The target is the protein ApaG from Alteromonadaceae: MDNVDVEVKIDIQVETGYLEQHSVEEEQQYAFYYSIRIENLSDMPLQILRRYWLITDGDGDTKEVEGEGVIGKQPRLGPNQHFEYTSSAVIPTEVGVMQGSYTLSDDQGQLYQAEIPAFRLAKPSALH

The starting binder is a nanobody, numbered sequentially along its chain: EVQLVESGGGLVQAGGSLRLSCVASGISFRSFYIAWYRQPPGNERDWVATIMGDSTDYADSVKGRFTVSRDNAKNTLYLQMNSLEPEDTATYYCWDDSYDIWGQGTLVTVSS

Structure prediction before any mutation:
Amino acid sequence: MDNVDVEVKIDIQVETGYLEQHSVEEEQQYAFYYSIRIENLSDMPLQILRRYWLITDGDGDTKEVEGEGVIGKQPRLGPNQHFEYTSSAVIPTEVGVMQGSYTLSDDQGQLYQAEIPAFRLAKPSALH
Amino acid sequence: EVQLVESGGGLVQAGGSLRLSCVASGISFRSFYIAWYRQPPGNERDWVATIMGDSTDYADSVKGRFTVSRDNAKNTLYLQMNSLEPEDTATYYCWDDSYDIWGQGTLVTVSS
């Protein structure tokens, strides 16, 4: 298969933090930021078209988010270019996990998936 | 159910001002990341401005002319648009990143 020889290599790095002043703990609303750095390590330009998130809270309940772009943008990354952004999530528990994927397109309209490795959301006191 | 409702659109002459509102219902007022987008006639939806916590960010085409703000007591996000140009003609939408929901849009028409 000719498409198997074209490898899409995307590096994804994530940082997170608890947003105490944007949380309403009395109402079970725990807010976190996540900052993502996406780097295109492929030999071709790729455009980020869509995102998918699976968010699992501390009680094991899940929420899915799917939408166009990231922070309202569909960045086009040439080889070795990167894009960084910060966004947020609200969960009903002090800890949770996020994971997902990006849908990318090459200049010919072929679609690819880049997996986002799972990362933890945690209020600092919940890490004891 | 969670909804965003925009209002405040209308016809305005170039150089004028308009204030758009986006009222949130069915959600906690603690939404952290909310943005304004616009869709010019016959074109794709473009990002306009974002408010994330206490920070704001703007598209280059509107920087210095548009101001985004929020009033948590009224569950309302605002877009103050000054020095309007015909190129600002579009349907304006608000969007909440945390819930991934859009409003229905409000039409702004800027005549020269």
């Amino acid at each position: 298969m000719d498409n198997v020889d074209v490898e899409v290599k995307i590096d994804i790095q994530v940082e997170t933090g608890y947003l105490e002043q944007h949380s309403v703990e009395e109402e079970q609303q725990y807010a976190f930021y996540y900052s993502i750095r996406i780097e295109n390590l492929s030999d071709m330009p790729l455009q980020i078209l869509r995102r998918y998130w699976l968010i699992t809270d501390g009680d094991g309940d899940t929420k899915e988010v799917e939408g166009e772009g990231v922070i309202g943008k569909q960045p086009r990354l040439g080889p070795n270019q990167h894009f960084e952004y910060t966004s947020s999530a609200v969960i009903p528990t002090e800890v949770g996990v996020m994971q997902g994927s990006y849908t990318l397109s090459d200049d010919q309209g072929q679609l690819y998936q880049a997996e986002i490795p799972a990362f933890r959301l945690a209020k600092p006191s919940a890490l004891h | 159910e969670v909804q965003l409702v925009e209002s405040g659109g209308g016809l305005v002459q170039a150089g004028g001002s308009l204030r758009l509102s986006c009222v949130a219902s069915g959600i906690s007022f603690r939404s952290f990341y909310i943005a304004w987008y616009r869709q010019p006639p016959g074109n794709e939806r473009d990002w306009v401005a974002t408010i994330m916590g206490d920070s704001t960010d703007y598209a280059d085409s509107v920087k210095g002319r548009f101001t985004v703000s929020r009033d948590n007591a009224k569950n309302t996000l605002y877009l103050q648009m000054n020095s309007l140009e015909p190129e600002d003609t579009a349907t304006y939408y608000c969007w909440d990143d945390s819930y991934d929901i859009w409003g229905q849009g409000t039409l702004v028409t800027v005549s020269s």

All structures and binding effects described here are computed predictions, not measurements.

What do Phe32→Gln in the binder's CDR1 loop and Ser98→His in its CDR3 loop do? Predicted binding is weaker. One mutation trades an aromatic ring for an amide and the other enlarges a small side chain, but neither design has a reliable pose to explain the result. The starting design remains the running best.

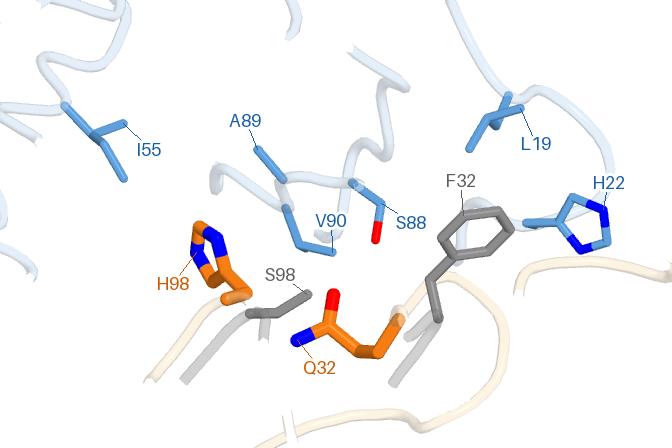
Phe32→Gln and Ser98→His, with old side chains gray, new ones orange and target residues, including Leu19, His22, Ser88 and Val90, blue. Each close-up shows one of several predicted models, with close polar atoms joined by dashes; a bond that most other predictions lack is treated as absent in the text.

How does the starting design respond to Arg30→Met, Asp54→Thr in CDR2, and Asp97→Thr? It is predicted to bind more weakly. Three charges disappear, one from each loop, yet the binder's placement stays too uncertain to interpret. The mutations are dropped.

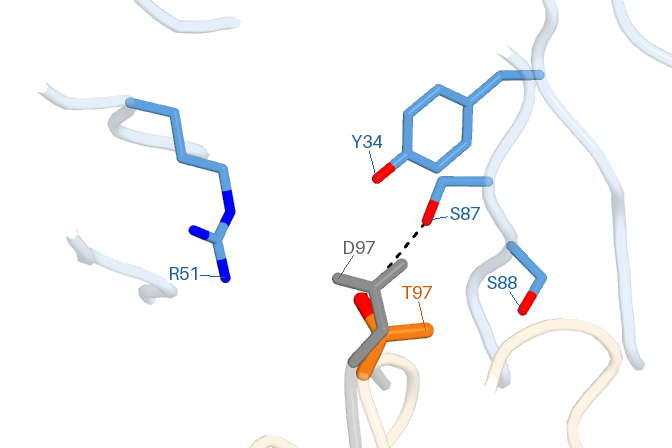
Asp97→Thr with target Tyr34, Arg51, Ser87 and Ser88.

What about Arg30→Lys, Tyr33→Phe and Asp97→Tyr? This round also weakens predicted binding. The first two mutations are conservative, while the third replaces a short acid with a large ring. Again there are no trustworthy contacts to compare, and the starting design stays.

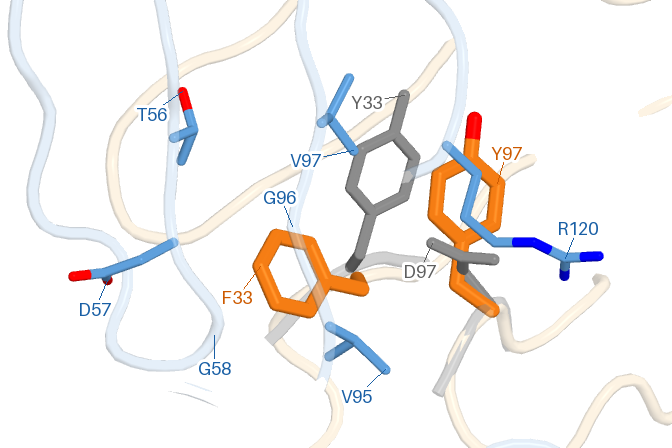
Tyr33→Phe and Asp97→Tyr, with the old binder laid onto the new pose, near target Asp57, Val95, Val97 and Arg120.

What follows from Ser28→Arg, Phe29→Tyr and Asp97→Asn? Predicted binding is far stronger, and a well-defined pose appears. Binder Arg28 forms a salt bridge with target Glu26, while Tyr29 only grazes target Val24. Binder Asn97 hydrogen-bonds to the target's strand residues Ser87 and Ser88, including the Ser88 backbone. Unlike aspartate, an amide can both donate and accept hydrogen bonds, which plausibly suits this strand, though no mutation is isolated. All three enter the running best.

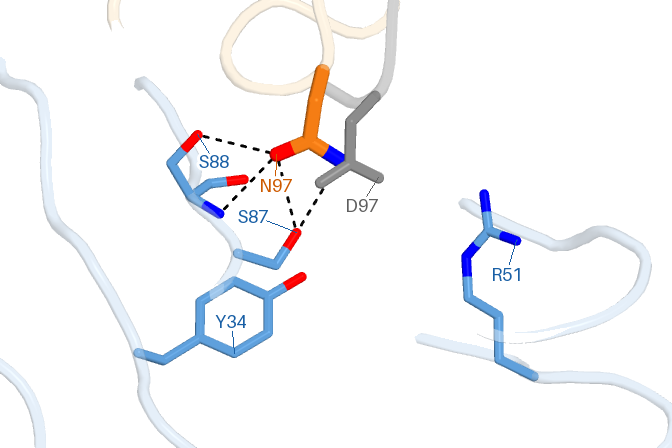
Asp97→Asn with target Tyr34, Arg51, Ser87 and Ser88.

On this new background, what do Tyr33→Phe, Met52→Asn and Ser98→Thr do? They make predicted binding far weaker and are discarded. Beforehand, binder Tyr33 rests against target Ile71 and Ser87, and Met52 against target Thr86. Binder Ser98 lies along target Ser88 to Val90, hydrogen-bonding to Ser88 and pairing backbones with Val90. Afterward the pose is uncertain. Branched threonine may crowd that pairing, or shorter, polar asparagine may lose the methionine's packing.

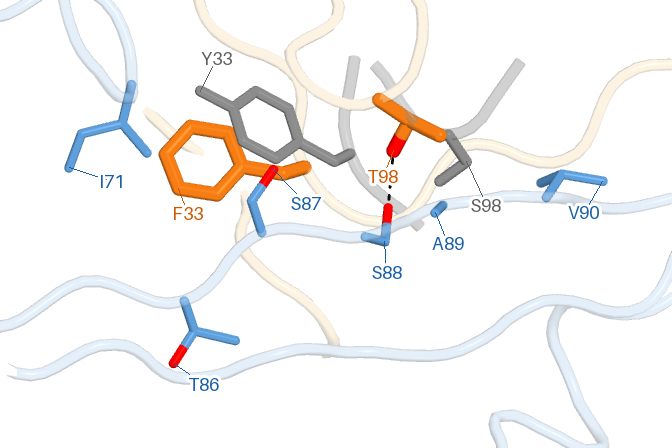
Tyr33→Phe and Ser98→Thr with target Ile71 and Thr86 through Val90.

What happens with Tyr99→Gln alone? Binding is predicted to be much weaker, so tyrosine stays. Binder Tyr99 hydrogen-bonds to target Gln29 and packs against both that residue and target Val90. Glutamine could offer a hydrogen bond too, but the variant has no dependable pose, suggesting that this ability alone is insufficient.

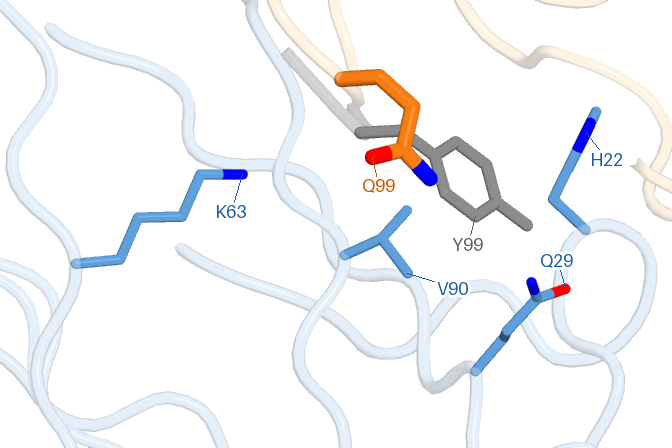
Tyr99→Gln with target His22, Gln29, Lys63 and Val90.

How do Ser31→Thr and Asn97→Arg fare? The pair gives far weaker predicted binding and is not kept. In the running best, the Ser31 backbone hydrogen-bonds to target His22 and Asn97 engages the two target serines. The variant cannot be placed reliably. Arginine is probably too long for those close bonds, although threonine may contribute.

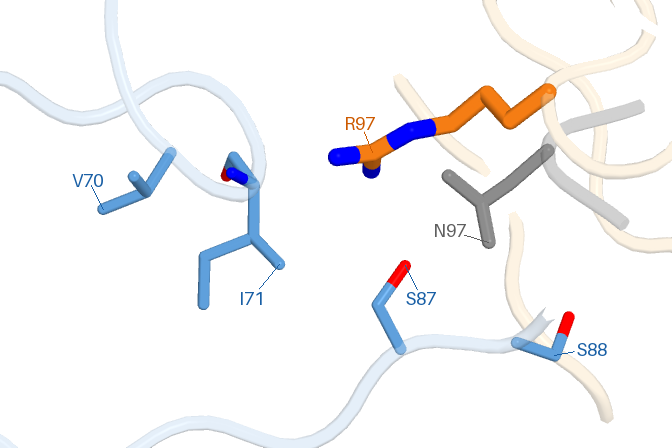
Asn97→Arg with target Val70, Ile71, Ser87 and Ser88.

What if Asn97→Leu accompanies Ser98→Asn? Predicted binding is again far weaker, leaving the running best unchanged. Both original residues hydrogen-bond to target Ser88, and without them no clear pose emerges. Leucine is about asparagine's size but has no polar side-chain atoms, and an amide one position along apparently cannot substitute.

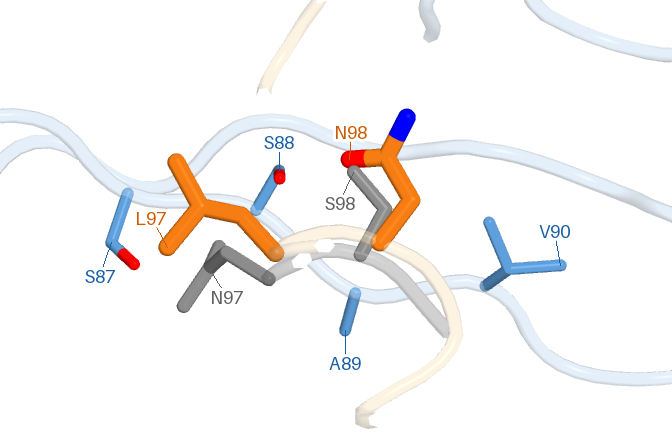
Asn97→Leu and Ser98→Asn, with the variant laid onto the earlier pose, beside target Ser87 through Val90.

What is the effect of Tyr33→Arg with Asp57→Arg? Modelled binding becomes much weaker, and neither is retained. Binder Tyr33 had packed against target Ile71 and Ser87, and Asp57 had formed a salt bridge with target Lys73. The new placement is unreliable, but the old one would put one positive charge beside a hydrophobic residue and another beside a lysine, both likely unfavorable.

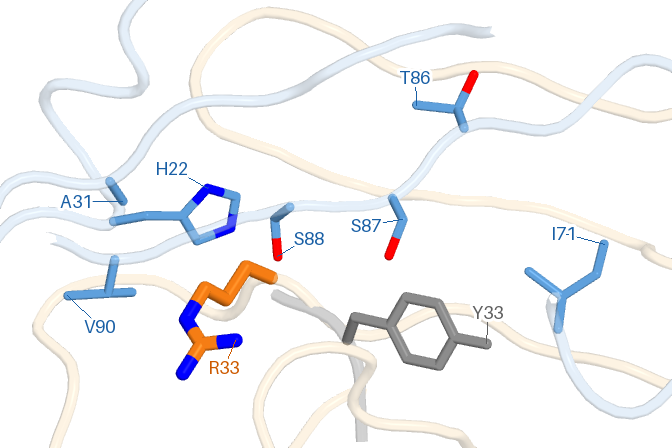
Tyr33→Arg with target residues including Ile71, Thr86, Ser87 and Ser88.

What does Ser98→Tyr do by itself? It leaves predicted binding far weaker, so serine stays. The defined pose is lost, along with any evidence of backbone pairing with target Val90. Two backbones must approach closely to hydrogen-bond, and this single mutation suggests there is no room for a large ring.

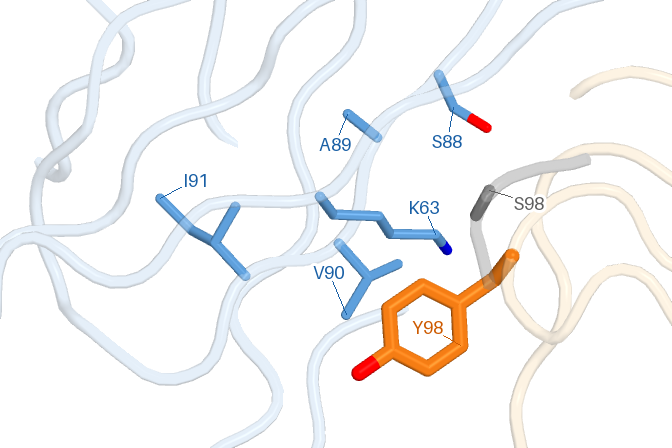
Ser98→Tyr with target Lys63 and Ser88 through Ile91.

How does the binder take Ser31→His and Asn97→Glu? Its predicted binding is far weaker, and both are dropped. The original bonds to target His22, Ser87 and Ser88 give way to an uncertain pose. Glutamate restores the starting design's negative charge and lacks the amide's donor group, a plausible cause, though histidine's bulk could also matter.

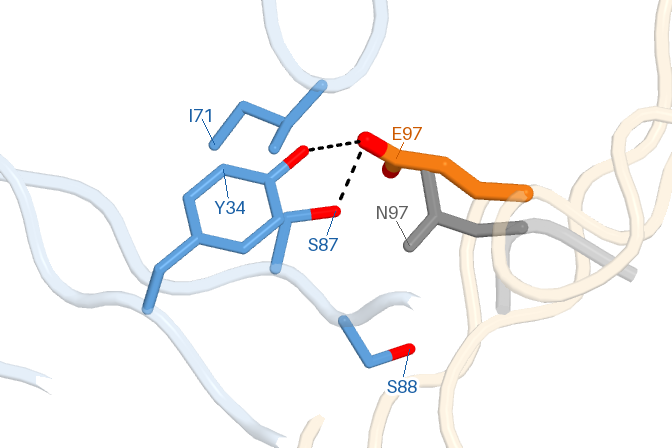
Asn97→Glu with target Tyr34, Ile71, Ser87 and Ser88.

What comes of Tyr29→Asp and Phe32→Asp? The result is much weaker predicted binding, and the running best stands. Binder Tyr29 only skims target Val24, whereas Phe32 sits against target Leu19, His22 and Ser88. Losing that aromatic packing seems the likelier cause, but the variant offers no reliable pose to check.

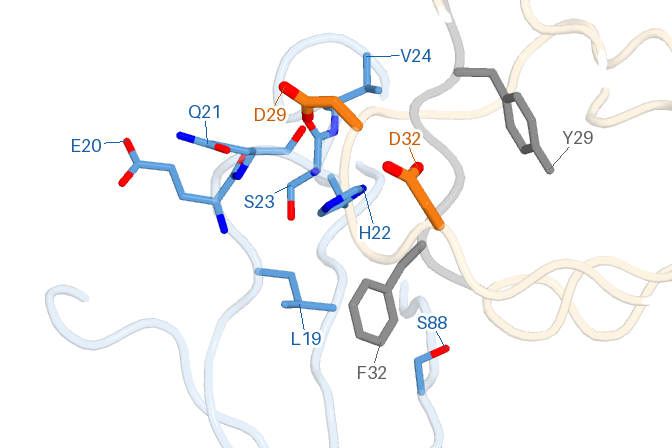
Tyr29→Asp and Phe32→Asp, with the variant laid onto the earlier pose, beside target Leu19 through Val24 and Ser88.

What happens with Tyr99→Arg alone? Predicted binding is far stronger, and arginine joins the running best. It keeps the hydrogen bond to target Gln29 and the packing against target Val90, gives up packing against Gln29, and adds a hydrogen bond from its own backbone to target Lys63. A flexible chain may let the loop settle, and positive charge may suit this acidic target, but the contacts only partly explain so large a gain.

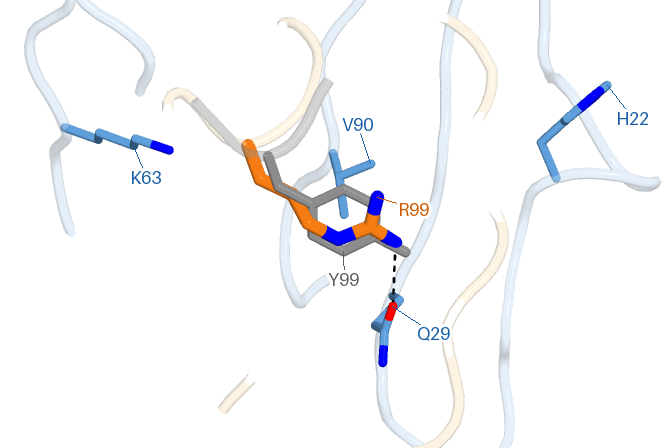
Tyr99→Arg with target His22, Gln29, Lys63 and Val90.

What if Tyr29→Arg and Arg30→Ala shift an arginine by one position? Predicted binding is weaker, so neither is kept. Unlike the loosely touching tyrosine, Arg29 hydrogen-bonds to the backbones of target Glu20 and Gln21 and packs against target His22 and Val24. Ala30 makes a backbone hydrogen bond to His22, but loses Arg30's packing against His22 and Val24 and its bond to the target Ser23 backbone. Binder Arg28 gains a salt bridge with target Glu27 but loses its backbone bond to target Gln29, while binder Ile27 and Ser98 lose packing against target Glu27 and Ser88, respectively. The losses apparently outweigh the gains.

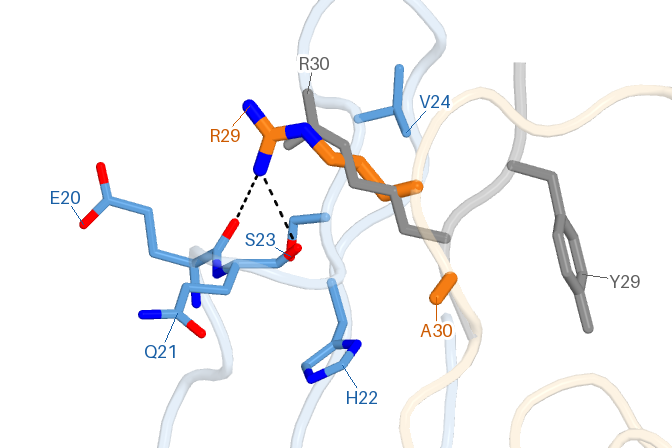
Tyr29→Arg and Arg30→Ala, with the old binder laid onto the new pose, beside target Glu20 through Val24.

How do Tyr33→Leu and Ser98→Gly fare? They strengthen predicted binding, and both are carried forward. Leu33 only brushes the target Ile71 and Ser87 surface that tyrosine covered. Gly98 loses serine's packing but bonds through its backbone to target Ser88 and still pairs with target Val90. Binder Phe32 also stops packing against Ser88. Reduced packing does not explain a gain; perhaps glycine lets the loop meet the strand with less strain.

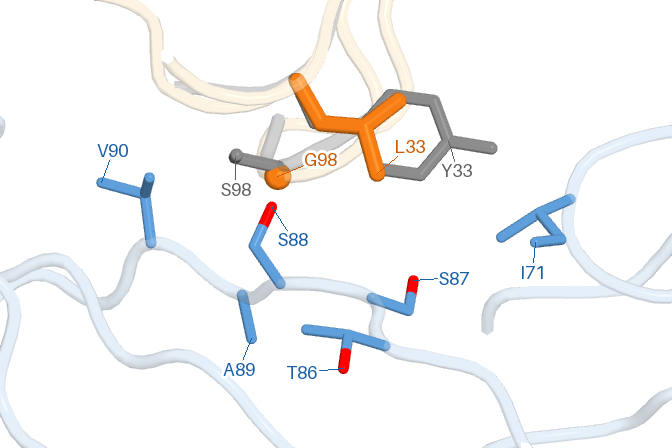
Tyr33→Leu and Ser98→Gly with target Ile71 and Thr86 through Val90.

What do Ile27→Asp, Arg30→Tyr and Arg99→Lys do together? Binding is predicted to be weaker, and the set is discarded. Binder Ile27 had leaned on target Glu27, whereas aspartate finds no lasting contact, possibly through charge repulsion. Tyr30 keeps target His22 but loses Ser23 and Val24. Lys99 retains target Gln29 and Val90 without the backbone bond to Lys63, and binder Arg28 loses its backbone bond to Gln29.

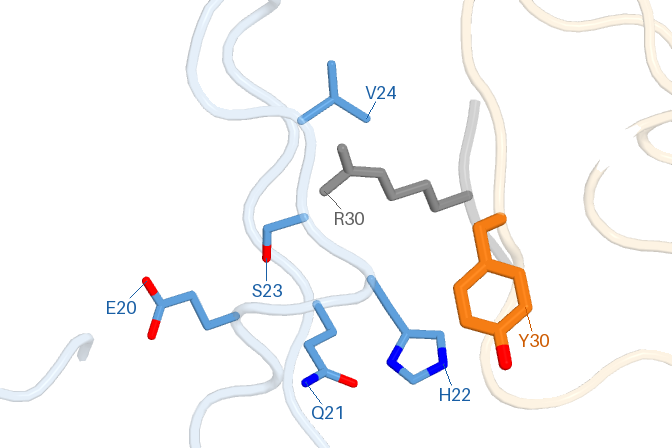
Arg30→Tyr with target Glu20 through Val24.

And Ser31→Gly, Asn97→Gly and Arg99→Lys? Predicted binding is far weaker, so the running best holds. Binder position 31 hardly meets target His22 either way. Gly97 merely grazes target Ser88, losing asparagine's hydrogen bonds. Lys99 keeps target Lys63 and Val90, but both it and binder Arg28 lose their bonds to target Gln29. New contacts from the Arg30 backbone to target His22 and from Leu33 to target Ser87 do not compensate. Since lysine also appears in the previous round's milder decline, the missing amide is the likeliest cause.

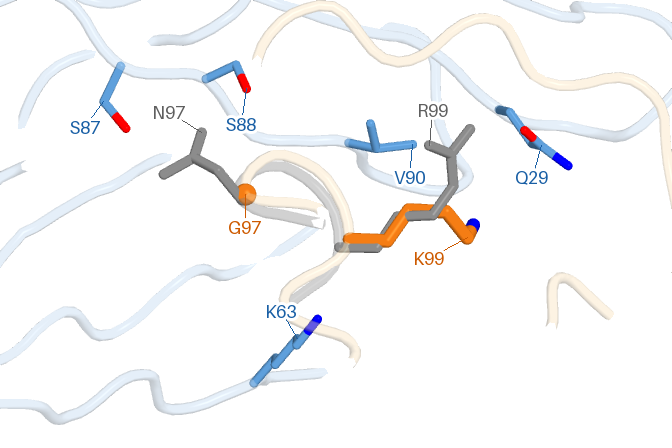
Asn97→Gly and Arg99→Lys with target Gln29, Lys63, Ser87, Ser88 and Val90.

What does Leu33→Phe do by itself? Predicted binding is essentially unchanged, and leucine stays. The ring restores packing against target Ile71 and Ser87, which leucine only brushes, without evident benefit. This hints that Gly98 drives the earlier gain, although it is never tested alongside Tyr33.

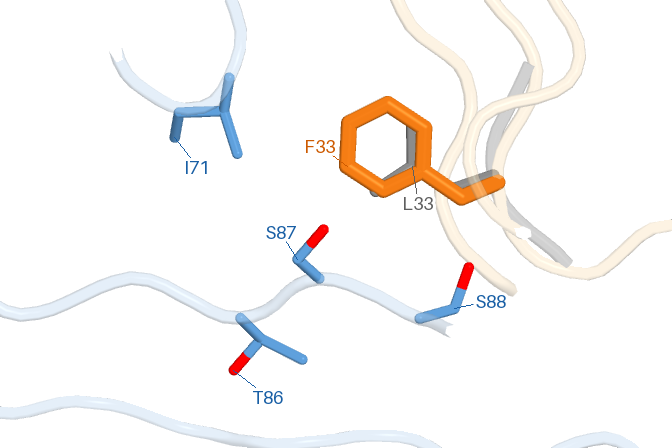
Leu33→Phe with target Ile71, Thr86, Ser87 and Ser88.

The overall best design carries Ser28→Arg, Phe29→Tyr, Tyr33→Leu, Asp97→Asn, Ser98→Gly and Tyr99→Arg. It has a confidently modelled interface and far stronger predicted binding than the start.

Its sequence is: EVQLVESGGGLVQAGGSLRLSCVASGIRYRSFLIAWYRQPPGNERDWVATIMGDSTDYADSVKGRFTVSRDNAKNTLYLQMNSLEPEDTATYYCWDNGRDIWGQGTLVTVSS

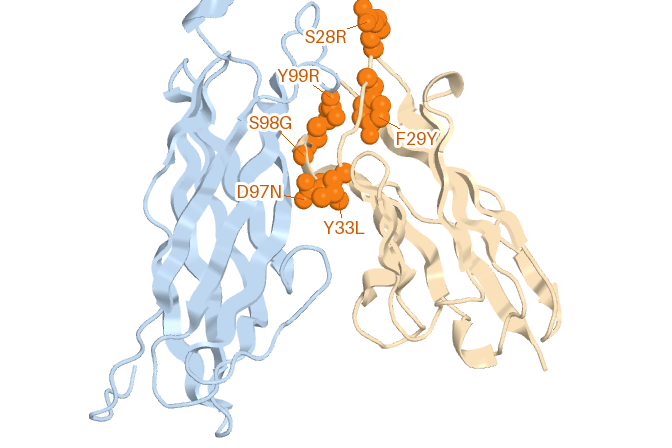
The final complex, with the target pale blue, the binder pale orange and side chains that differ from the start as orange spheres.

Against ApaG, the predictions favor a CDR3 that lies closely along the target strand from Ser87 to Val90. That means a short amide at binder position 97, a tiny residue such as glycine at 98 for backbone pairing, and arginine at 99, the only gain traced to a single mutation. In CDR1, they favor Ile27, Arg28 and Arg30 against the target loop from His22 to Gln29, with Arg28 pairing with Glu26, and an aromatic ring at 32 against target Leu19 and His22. Alongside Gly98, position 33 accepts either leucine or phenylalanine.

Around this core, binder Trp47 packs against target Gly72 and Lys73, Met52 against target Thr86, and Asp100 against target Val65, while Asp57 forms a salt bridge with target Lys73. Binder Glu44 sits near the like-charged target Glu68, with untested consequences.

The predictions disfavor bulk at binder position 98 and glutamine at 99. On the less direct evidence of combined mutations, they also argue against replacing Asn97 or Arg30, putting acids in CDR1, and placing arginines at 33 and 57.